# Minibinder design against nucleotide exchange factor GrpE

Target, GrpE: MSQSLSDDWPRTAEKFAESITRIEADVASLKSDMDQIIQSLVVSLKRDRSFDELQEQLRRSERVAQAWKDAPLLTGIHDAVVMLRQTDGADKHLVAHLENLIYEAGVEEYGAVDDTVDPEEVSVTEVTGSGPNLTVSACKRPGLRIGGLPLRKPIVEVTRSERTNQ

Starting binder: SEEEEEKELKKELKEVKKQAKKIIAKLKEYIEDGDFDEEEAIKLAKKLIELYVKQIQLQAKLEMINQ

This is the structural model for those sequences.
Amino acid sequence: MSQSLSDDWPRTAEKFAESITRIEADVASLKSDMDQIIQSLVVSLKRDRSFDELQEQLRRSERVAQAWKDAPLLTGIHDAVVMLRQTDGADKHLVAHLENLIYEAGVEEYGAVDDTVDPEEVSVTEVTGSGPNLTVSACKRPGLRIGGLPLRKPIVEVTRSERTNQ
Amino acid sequence: SEEEEEKELKKELKEVKKQAKKIIAKLKEYIEDGDFDEEEAIKLAKKLIELYVKQIQLQAKLEMINQ
Repeated sequence: MSQSLSDDWPRTAEKFAESITRIEADVASLKSDMDQIIQSLVVSLKRDRSFDELQEQLRRSERVAQAWKDAPLLTGIHDAVVMLRQTDGADKHLVAHLENLIYEAGVEEYGAVDDTVDPEEVSVTEVTGSGPNLTVSACKRPGLRIGGLPLRKPIVEVTRSERTNQ
Repeated sequence: SEEEEEKELKKELKEVKKQAKKIIAKLKEYIEDGDFDEEEAIKLAKKLIELYVKQIQLQAKLEMINQ
């Protein structure tokens, strides 16, 4: 009985922190080896058409990893922004100030009406139409992203289409 | 569930690291020999970058689950 309940909350939190630390160490080791290889092949890689695109994707991903430590604070600020926007008589200056704090952290809202979106990057409450392209038709709550990766998904309604709209 | 999603993400992360280590070993061998197929080395280096990007994305998803 007690052995099946050995997952105490304090030990679970400690095990989680240790797992995150181990993952960060593994990422750093892989990066070091990768950077050495890239430097050894830099002349050949710079001639490759897709290399610049991969380098940009890598840089964006690394910025997201660096900023994730602040994500709980940023989503908390964003909760306040969303609540204040829905409150009659809310101080517009306060709302703008909180929005600016999010912006200065390098984080942007997304999921606005008319945005083209990927299904994996949004939470959809209603779908209309058919086809492969998704466009936001209503935004119930905006999302947050940094460096192109979601910090929180927007809650949206979408319209599907067969062709990209103009 | 979050537990099943976390388990699947950790499994994917382990596979990504395994593939990346194999590619690193191969590329280091090519660089040490100095006589290597340049086209294959470029292909492997690009795959290595893609795997590293995937590792970062998987780590970010794991951190999102634990918030």

All structures and outcomes here come from computer prediction, and none is measured in an experiment.

## The far end of the binder's second helix

The first mutant has alanine in place of Gln57, a second-helix residue that rests against target Leu149. It is a better predicted binder than the starting design and becomes the baseline. Ala57 hardly reaches Leu149, but binder Gln67 gains a hydrogen bond to the backbone of target Leu151. Removing a long polar side chain may let this end of the helix settle against the target's strands.

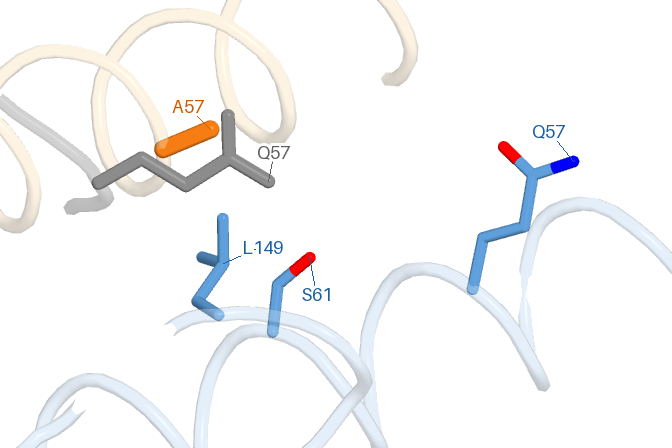
Alanine in place of binder Gln57 near target Gln57, Ser61 and Leu149, with the old side chain gray, the new one orange and target residues blue. Throughout, dashed lines are the polar contacts of just the one model drawn; the description keeps to bonds found in a majority of the models.

Two positions along, a mutant puts methionine in place of Gln59, which only grazes target Ile23. Predicted binding is about the same, and the baseline stands. Met59 does pack against Ile23, but binder Lys28 loses its packing on target Asp33, so the changes may offset each other.

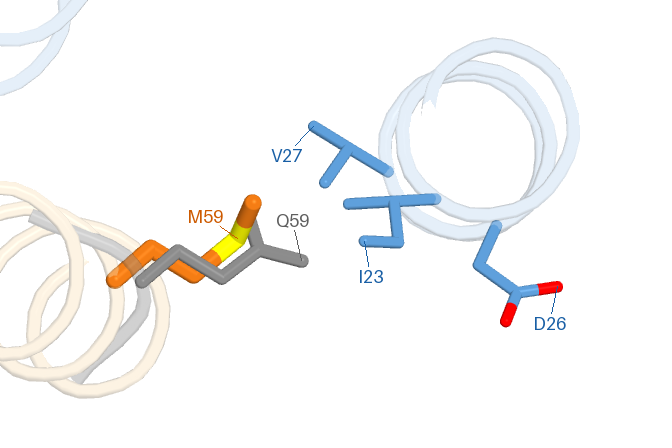
Methionine in place of binder Gln59, beside target Ile23, Asp26 and Val27.

## The face toward target Leu30 to Ile37

Tyrosine in place of Lys28 comes together with histidine in place of Asn66. Lys28, on the first helix, lies against target Asp33 and forms a salt bridge with it, while Asn66, near the binder's C-terminus, has no stable partner. The result is a large predicted gain, and both edits enter the baseline. Tyr28 hydrogen-bonds to target Asp33 and Gln36 and packs against Gln36 and Ile37, and His66 meets target Phe16. A ring tipped with a hydroxyl plausibly suits the mixed polar and greasy patch at Asp33 to Ile37, though this mutant alone cannot divide the credit.

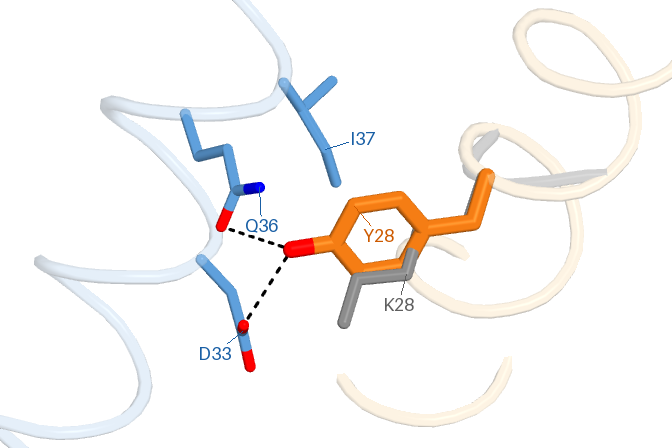
Tyrosine in place of binder Lys28, with the old binder overlaid on the new pose beside target Asp33, Gln36 and Ile37.

Another pair is proline in place of Ala20 and phenylalanine in place of Leu48. From opposite helices, both old residues touch target Leu30, and Leu48 also touches Met34. This mutant is predicted to bind far worse and is dropped. Phe48 extends to target Ile37, Pro20 scarcely meets Leu30, and binder Tyr28 loses its hydrogen bond to target Asp33. The bulky ring may push the first helix out of position, but the two edits are not separated here.

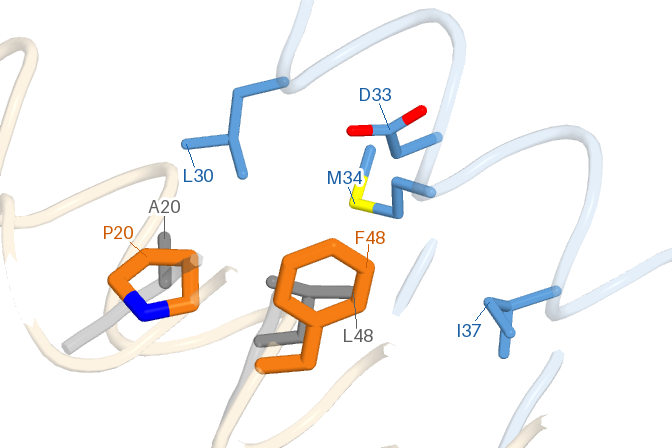
Phenylalanine in place of binder Leu48 and proline in place of Ala20, near target Leu30, Asp33, Met34 and Ile37.

On the first helix, tryptophan in place of Ile24 is combined with methionine in place of Leu27. Both original side chains lie on target Ile37, and Ile24 also contacts Asp33. The pair is computed to be strongly unfavorable, and neither edit is kept. The prediction finds no reliable placement for the binder, so there are no new contacts to interpret. Crowding by the large tryptophan is one possible cause.

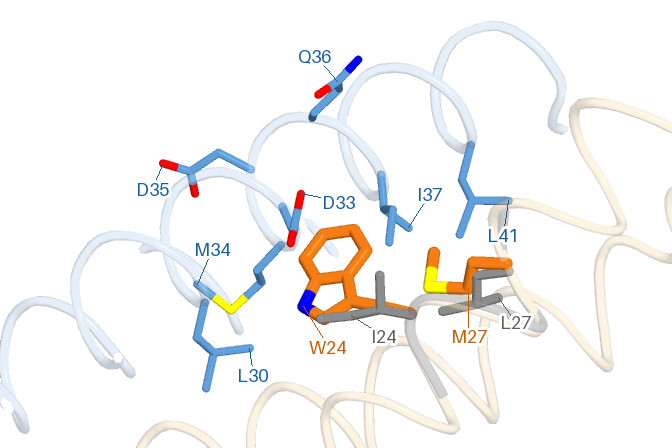
Tryptophan in place of binder Ile24 and methionine in place of Leu27, overlaid on the earlier pose near target Leu30, Asp33, Ile37 and Leu41.

Lysine in place of Ile24 changes just the residue that sits on target Asp33 and Ile37. It too brings a large predicted loss and is discarded. Again the binder's position is uncertain. Although a lysine could in principle pair with Asp33, this site seems to need a compact hydrophobic side chain against Ile37.

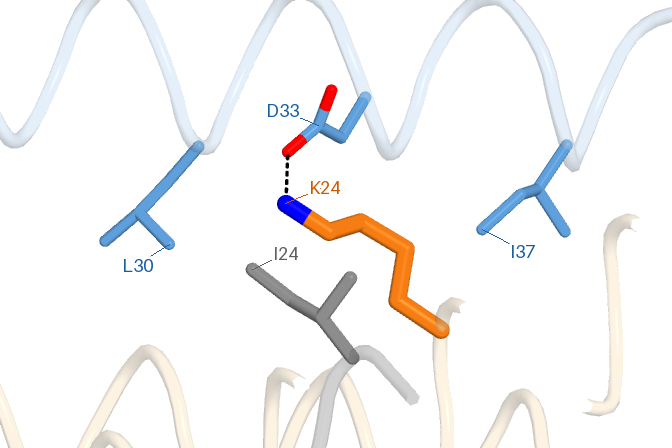
Lysine in place of binder Ile24, near target Leu30, Asp33 and Ile37.

## The hydrophobic center and its flanks

In the middle of the second helix, methionine in place of Ile49 alters a residue that packs against target Met34, Ile38 and Gln57. The mutant is a poorer predicted binder, so isoleucine stays. Met49 keeps Met34 and Ile38, leaves Gln57, and reaches target Phe51, Leu54, Gln55 and Leu58. That wider reach does not explain the loss; perhaps the stiffer, branched isoleucine fits the space better.

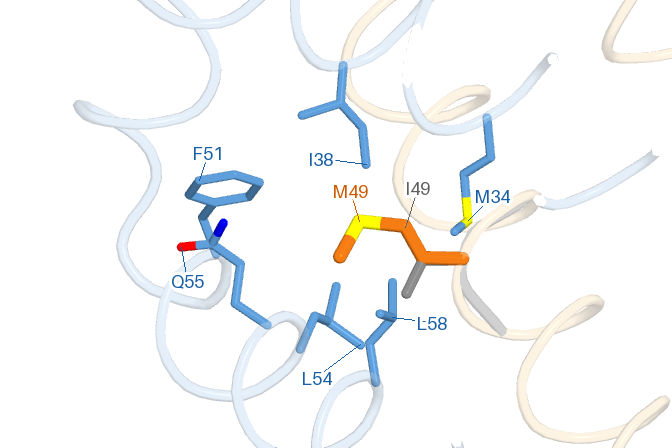
Methionine in place of binder Ile49, with the old binder overlaid on the new pose among target Met34, Ile38, Phe51, Leu54 and Leu58.

Lysine in place of Tyr28 restores the starting residue while retaining His66. The tyrosine it replaces hydrogen-bonds to target Asp33 and Gln36 and packs on Gln36 and Ile37. Predicted binding is far worse, and Tyr28 remains. Lys28 recovers the salt bridge to Asp33 but engages neither Gln36 nor Ile37. Because only this position changes, the comparison points to the tyrosine as the main source of the earlier double mutant's gain.

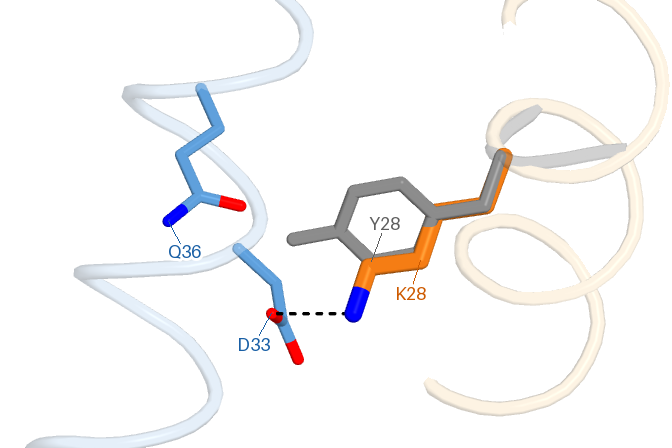
Lysine in place of binder Tyr28, with the old binder overlaid on the new pose beside target Asp33 and Gln36.

Near the end of the second helix, a mutant carries arginine in place of Glu63, which touches target Ile20 and sits close to the like-charged Glu24. The edit is computed to be roughly neutral and is not adopted. Arg63 forms a salt bridge with Glu24 and packs against it and target Ile20 and Trp68. Even this charge match brings no benefit, possibly because water screens charges at the edge of the interface.

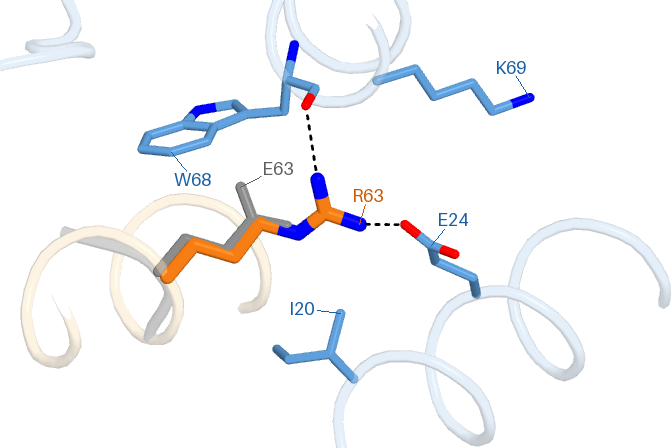
Arginine in place of binder Glu63, with the old binder overlaid on the new pose near target Ile20, Glu24 and Trp68.

Arginine in place of Tyr28 also replaces the ring that spans target Asp33, Gln36 and Ile37. This mutant is a much poorer predicted binder and is set aside. Arg28 makes a salt bridge to Asp33 and a hydrogen bond to Gln36, yet lacks the packing on Gln36 and Ile37. Taken with the lysine result, this suggests that polar bonds cannot substitute for the ring's flat surface.

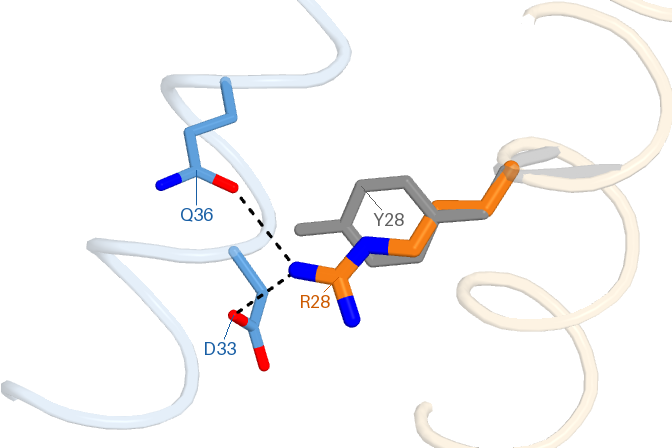
Arginine in place of binder Tyr28, with the old binder overlaid on the new pose beside target Asp33 and Gln36.

A first-helix double mutant has threonine in place of Leu13 and phenylalanine in place of Leu27. These leucines contact target Ile23 and Ile37, respectively. A predicted loss follows, and both leucines stay. Thr13 has no lasting contact, while Phe27 touches target Ile37 and Leu41; binder Tyr28 and Ile31 both come off Ile37. The ring may displace its neighbors, although the shorter threonine could also be responsible.

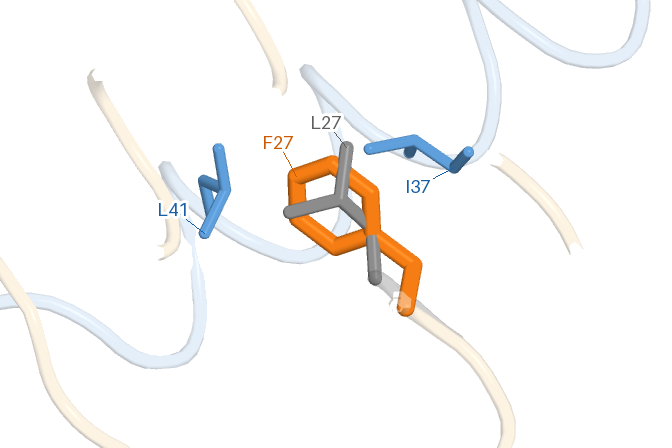
Phenylalanine in place of binder Leu27, against target Ile37 and Leu41.

## The second helix from target Gln57 to Trp68

The next edit is tyrosine in place of Lys61, which lies along target Trp68 and hydrogen-bonds to the backbone of Pro150. It is computed to be unfavorable, leaving the baseline unchanged. Tyr61 preserves both interactions and adds packing on Pro150, so the local contacts offer no explanation. Farther away, binder Glu38 loses its salt bridge to target Arg47, and binder Leu62 leaves target Ile20.

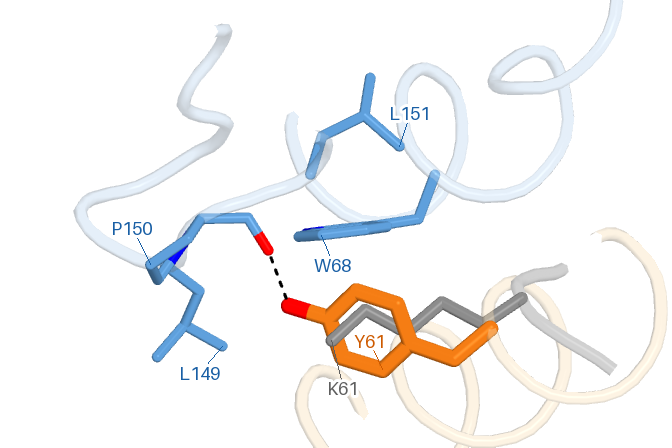
Tyrosine in place of binder Lys61, near target Trp68, Leu149, Pro150 and Leu151.

Histidine in place of Gln59 changes a residue that, in this baseline, packs against target Ile23. The mutant is predicted to bind much worse and is not retained. His59 keeps Ile23 and adds a hydrogen bond to target Asp26, but binder Leu13, Gln55 and Ile56 lose their packing on target Ile23, Val27 and Ala65, respectively. Since flexible methionine is tolerated here in an earlier baseline, the rigid ring may be what unsettles the neighbors.

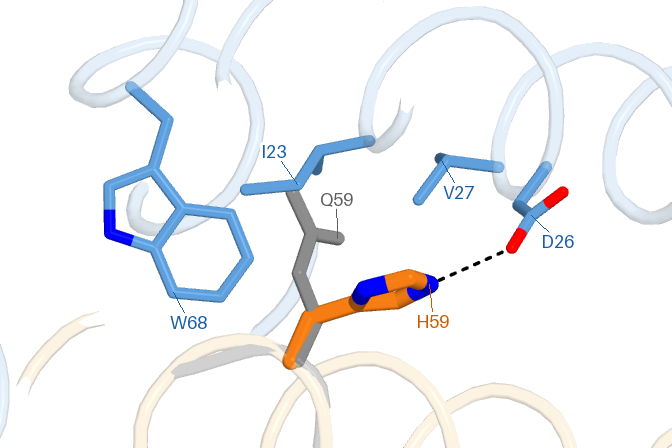
Histidine in place of binder Gln59, with the old binder overlaid on the new pose near target Ile23, Asp26 and Val27.

Midway along the helix comes asparagine in place of Glu50, a residue that just brushes target Gln57. This mutant is predicted to bind better and takes over as the baseline. Asn50 hydrogen-bonds to target Gln57, and elsewhere binder Ile24 picks up target Leu30, though a few other contacts lapse. A short neutral amide probably pairs well with the glutamine, and it removes a negative charge near an acidic stretch of the target.

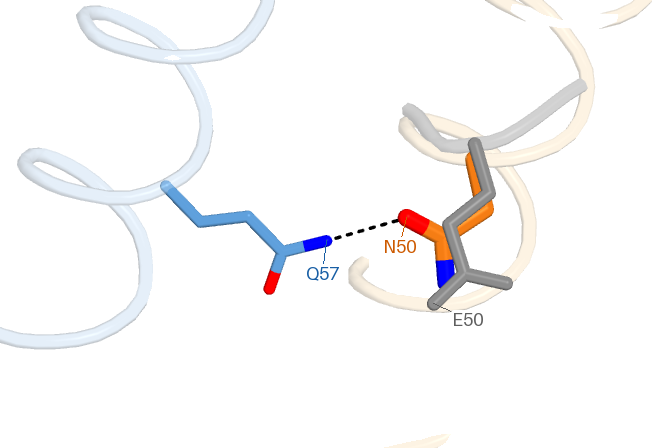
Asparagine in place of binder Glu50, beside target Gln57.

On either side of that position, a mutant has tyrosine in place of Lys46 and phenylalanine in place of Val53. Lys46 forms a salt bridge with target Glu53 and both packing and a backbone hydrogen bond with target Gln57; Val53 sits on target Ser61 and Val64. Together the edits give a large predicted loss and are dropped. Tyr46 packs on target Leu54 and Gln57 without either polar bond, and Phe53 leaves Ser61 to touch Val64, Trp68 and Leu149. The lost charge pair, the added bulk, or both could be the cause.

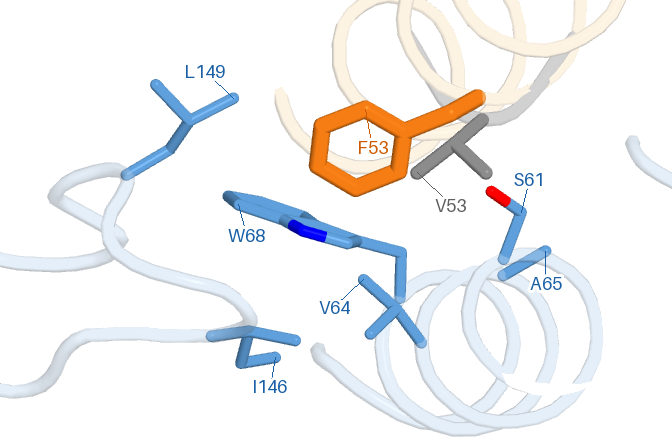
Phenylalanine in place of binder Val53, near target Ser61, Val64, Trp68 and Leu149.

## The first helix opposite target Asp26 and Leu30

Arginine in place of Lys17 keeps the positive charge of a residue that forms a salt bridge with target Asp26. The mutant is a poorer predicted binder, and lysine is retained. Arg17 holds the bridge and also packs on Asp26, but binder Ile24 and Leu48 lose target Leu30, and binder Ile49 loses target Leu54. Accommodating the larger charged group may loosen the hydrophobic center.

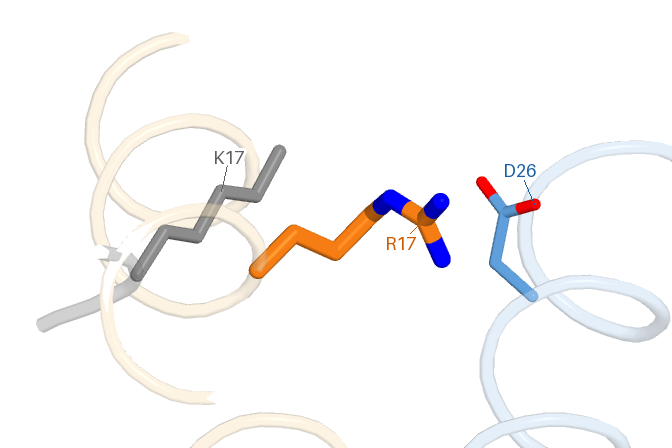
Arginine in place of binder Lys17, beside target Asp26.

Proline in place of Ala20, the small residue against target Leu30, now appears by itself. Predicted binding is essentially unchanged, so alanine stays. Pro20 still packs on Leu30, and its compact ring seems to fit despite proline's tendency to distort helices. This implicates Phe48, or the combination, in the earlier double mutant's loss, although the baseline has since gained Asn50.

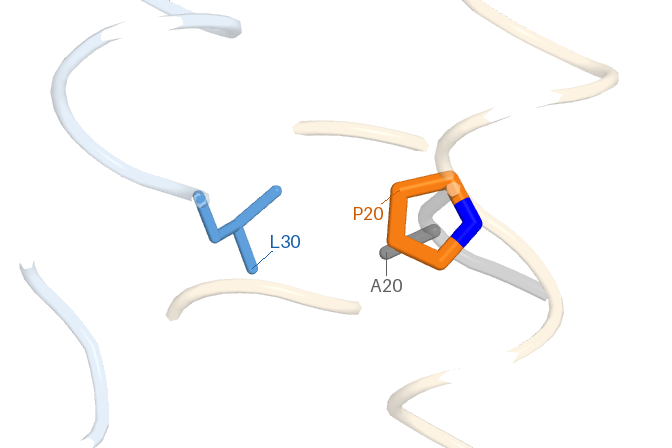
Proline in place of binder Ala20, against target Leu30.

Methionine in place of Ala20 puts a longer side chain at the same contact with target Leu30. The edit is computed to be unfavorable and is not kept. Met20 touches Leu30, but binder Lys17 loses its salt bridge to target Asp26, and binder Ile24 comes away from target Leu30 and Ile37. The gap probably has room for alanine or proline, whereas methionine shifts the helix.

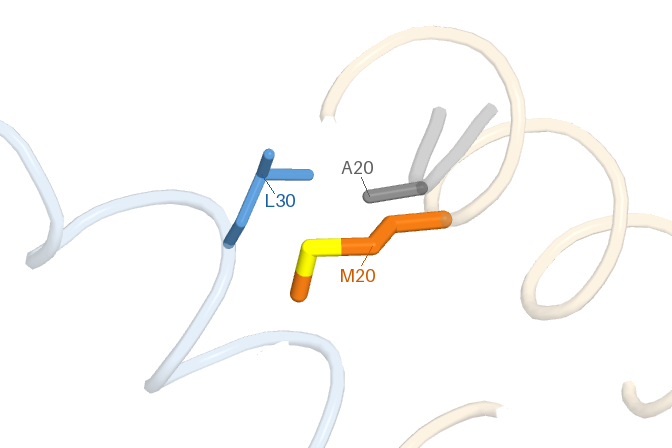
Methionine in place of binder Ala20, against target Leu30.

## What the predictions favor against GrpE

The best design carries Tyr28, Asn50, Ala57 and His66. It is a far better predicted binder than the starting design, and its interface is modelled with confidence.

Final binder: SEEEEEKELKKELKEVKKQAKKIIAKLYEYIEDGDFDEEEAIKLAKKLINLYVKQIALQAKLEMIHQ

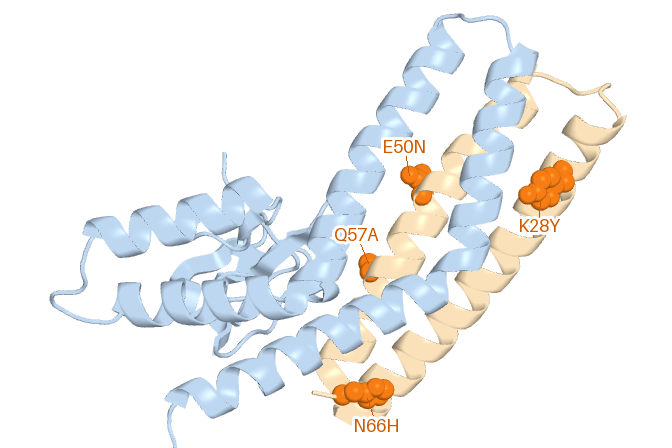
The final complex, with the target pale blue, the binder pale orange and side chains that differ from the start as orange spheres.

The predictions favor a closely fitted hydrophobic center. Binder Ala20, Ile24, Leu27, Ile31, Leu48 and Ile49 cover target Leu30, Met34, Ile37, Ile38, Leu41 and Leu54, with a small residue preferred at 20 and isoleucine at 24 and 49. Binder Tyr52 and Ile56 extend this surface toward target Val27 and Ala65, though neither is varied here.

The clearest preference is for tyrosine at binder position 28, where it combines packing on target Ile37 with hydrogen bonds to Asp33 and Gln36. The models also favor a neutral amide at binder position 50 facing target Gln57, and alanine at binder position 57 beside target Trp68. Binder Lys17 and Lys46 supply salt bridges to target Asp26 and Glu53, and binder Lys61 bonds to the backbone of target Pro150. The value of binder His66 is unresolved, and position 63 accepts either charge.

On the binder, the predictions argue against lysine at 24, lysine or arginine at 28, arginine at 17, methionine at 20 or 49, histidine at 59 and tyrosine at 61. Aromatic rings at 24, 27, 46, 48 and 53 are suspect, though each appears only alongside another edit. An added contact often comes with lost packing elsewhere, so the favored side chains are those that fit while leaving the center intact.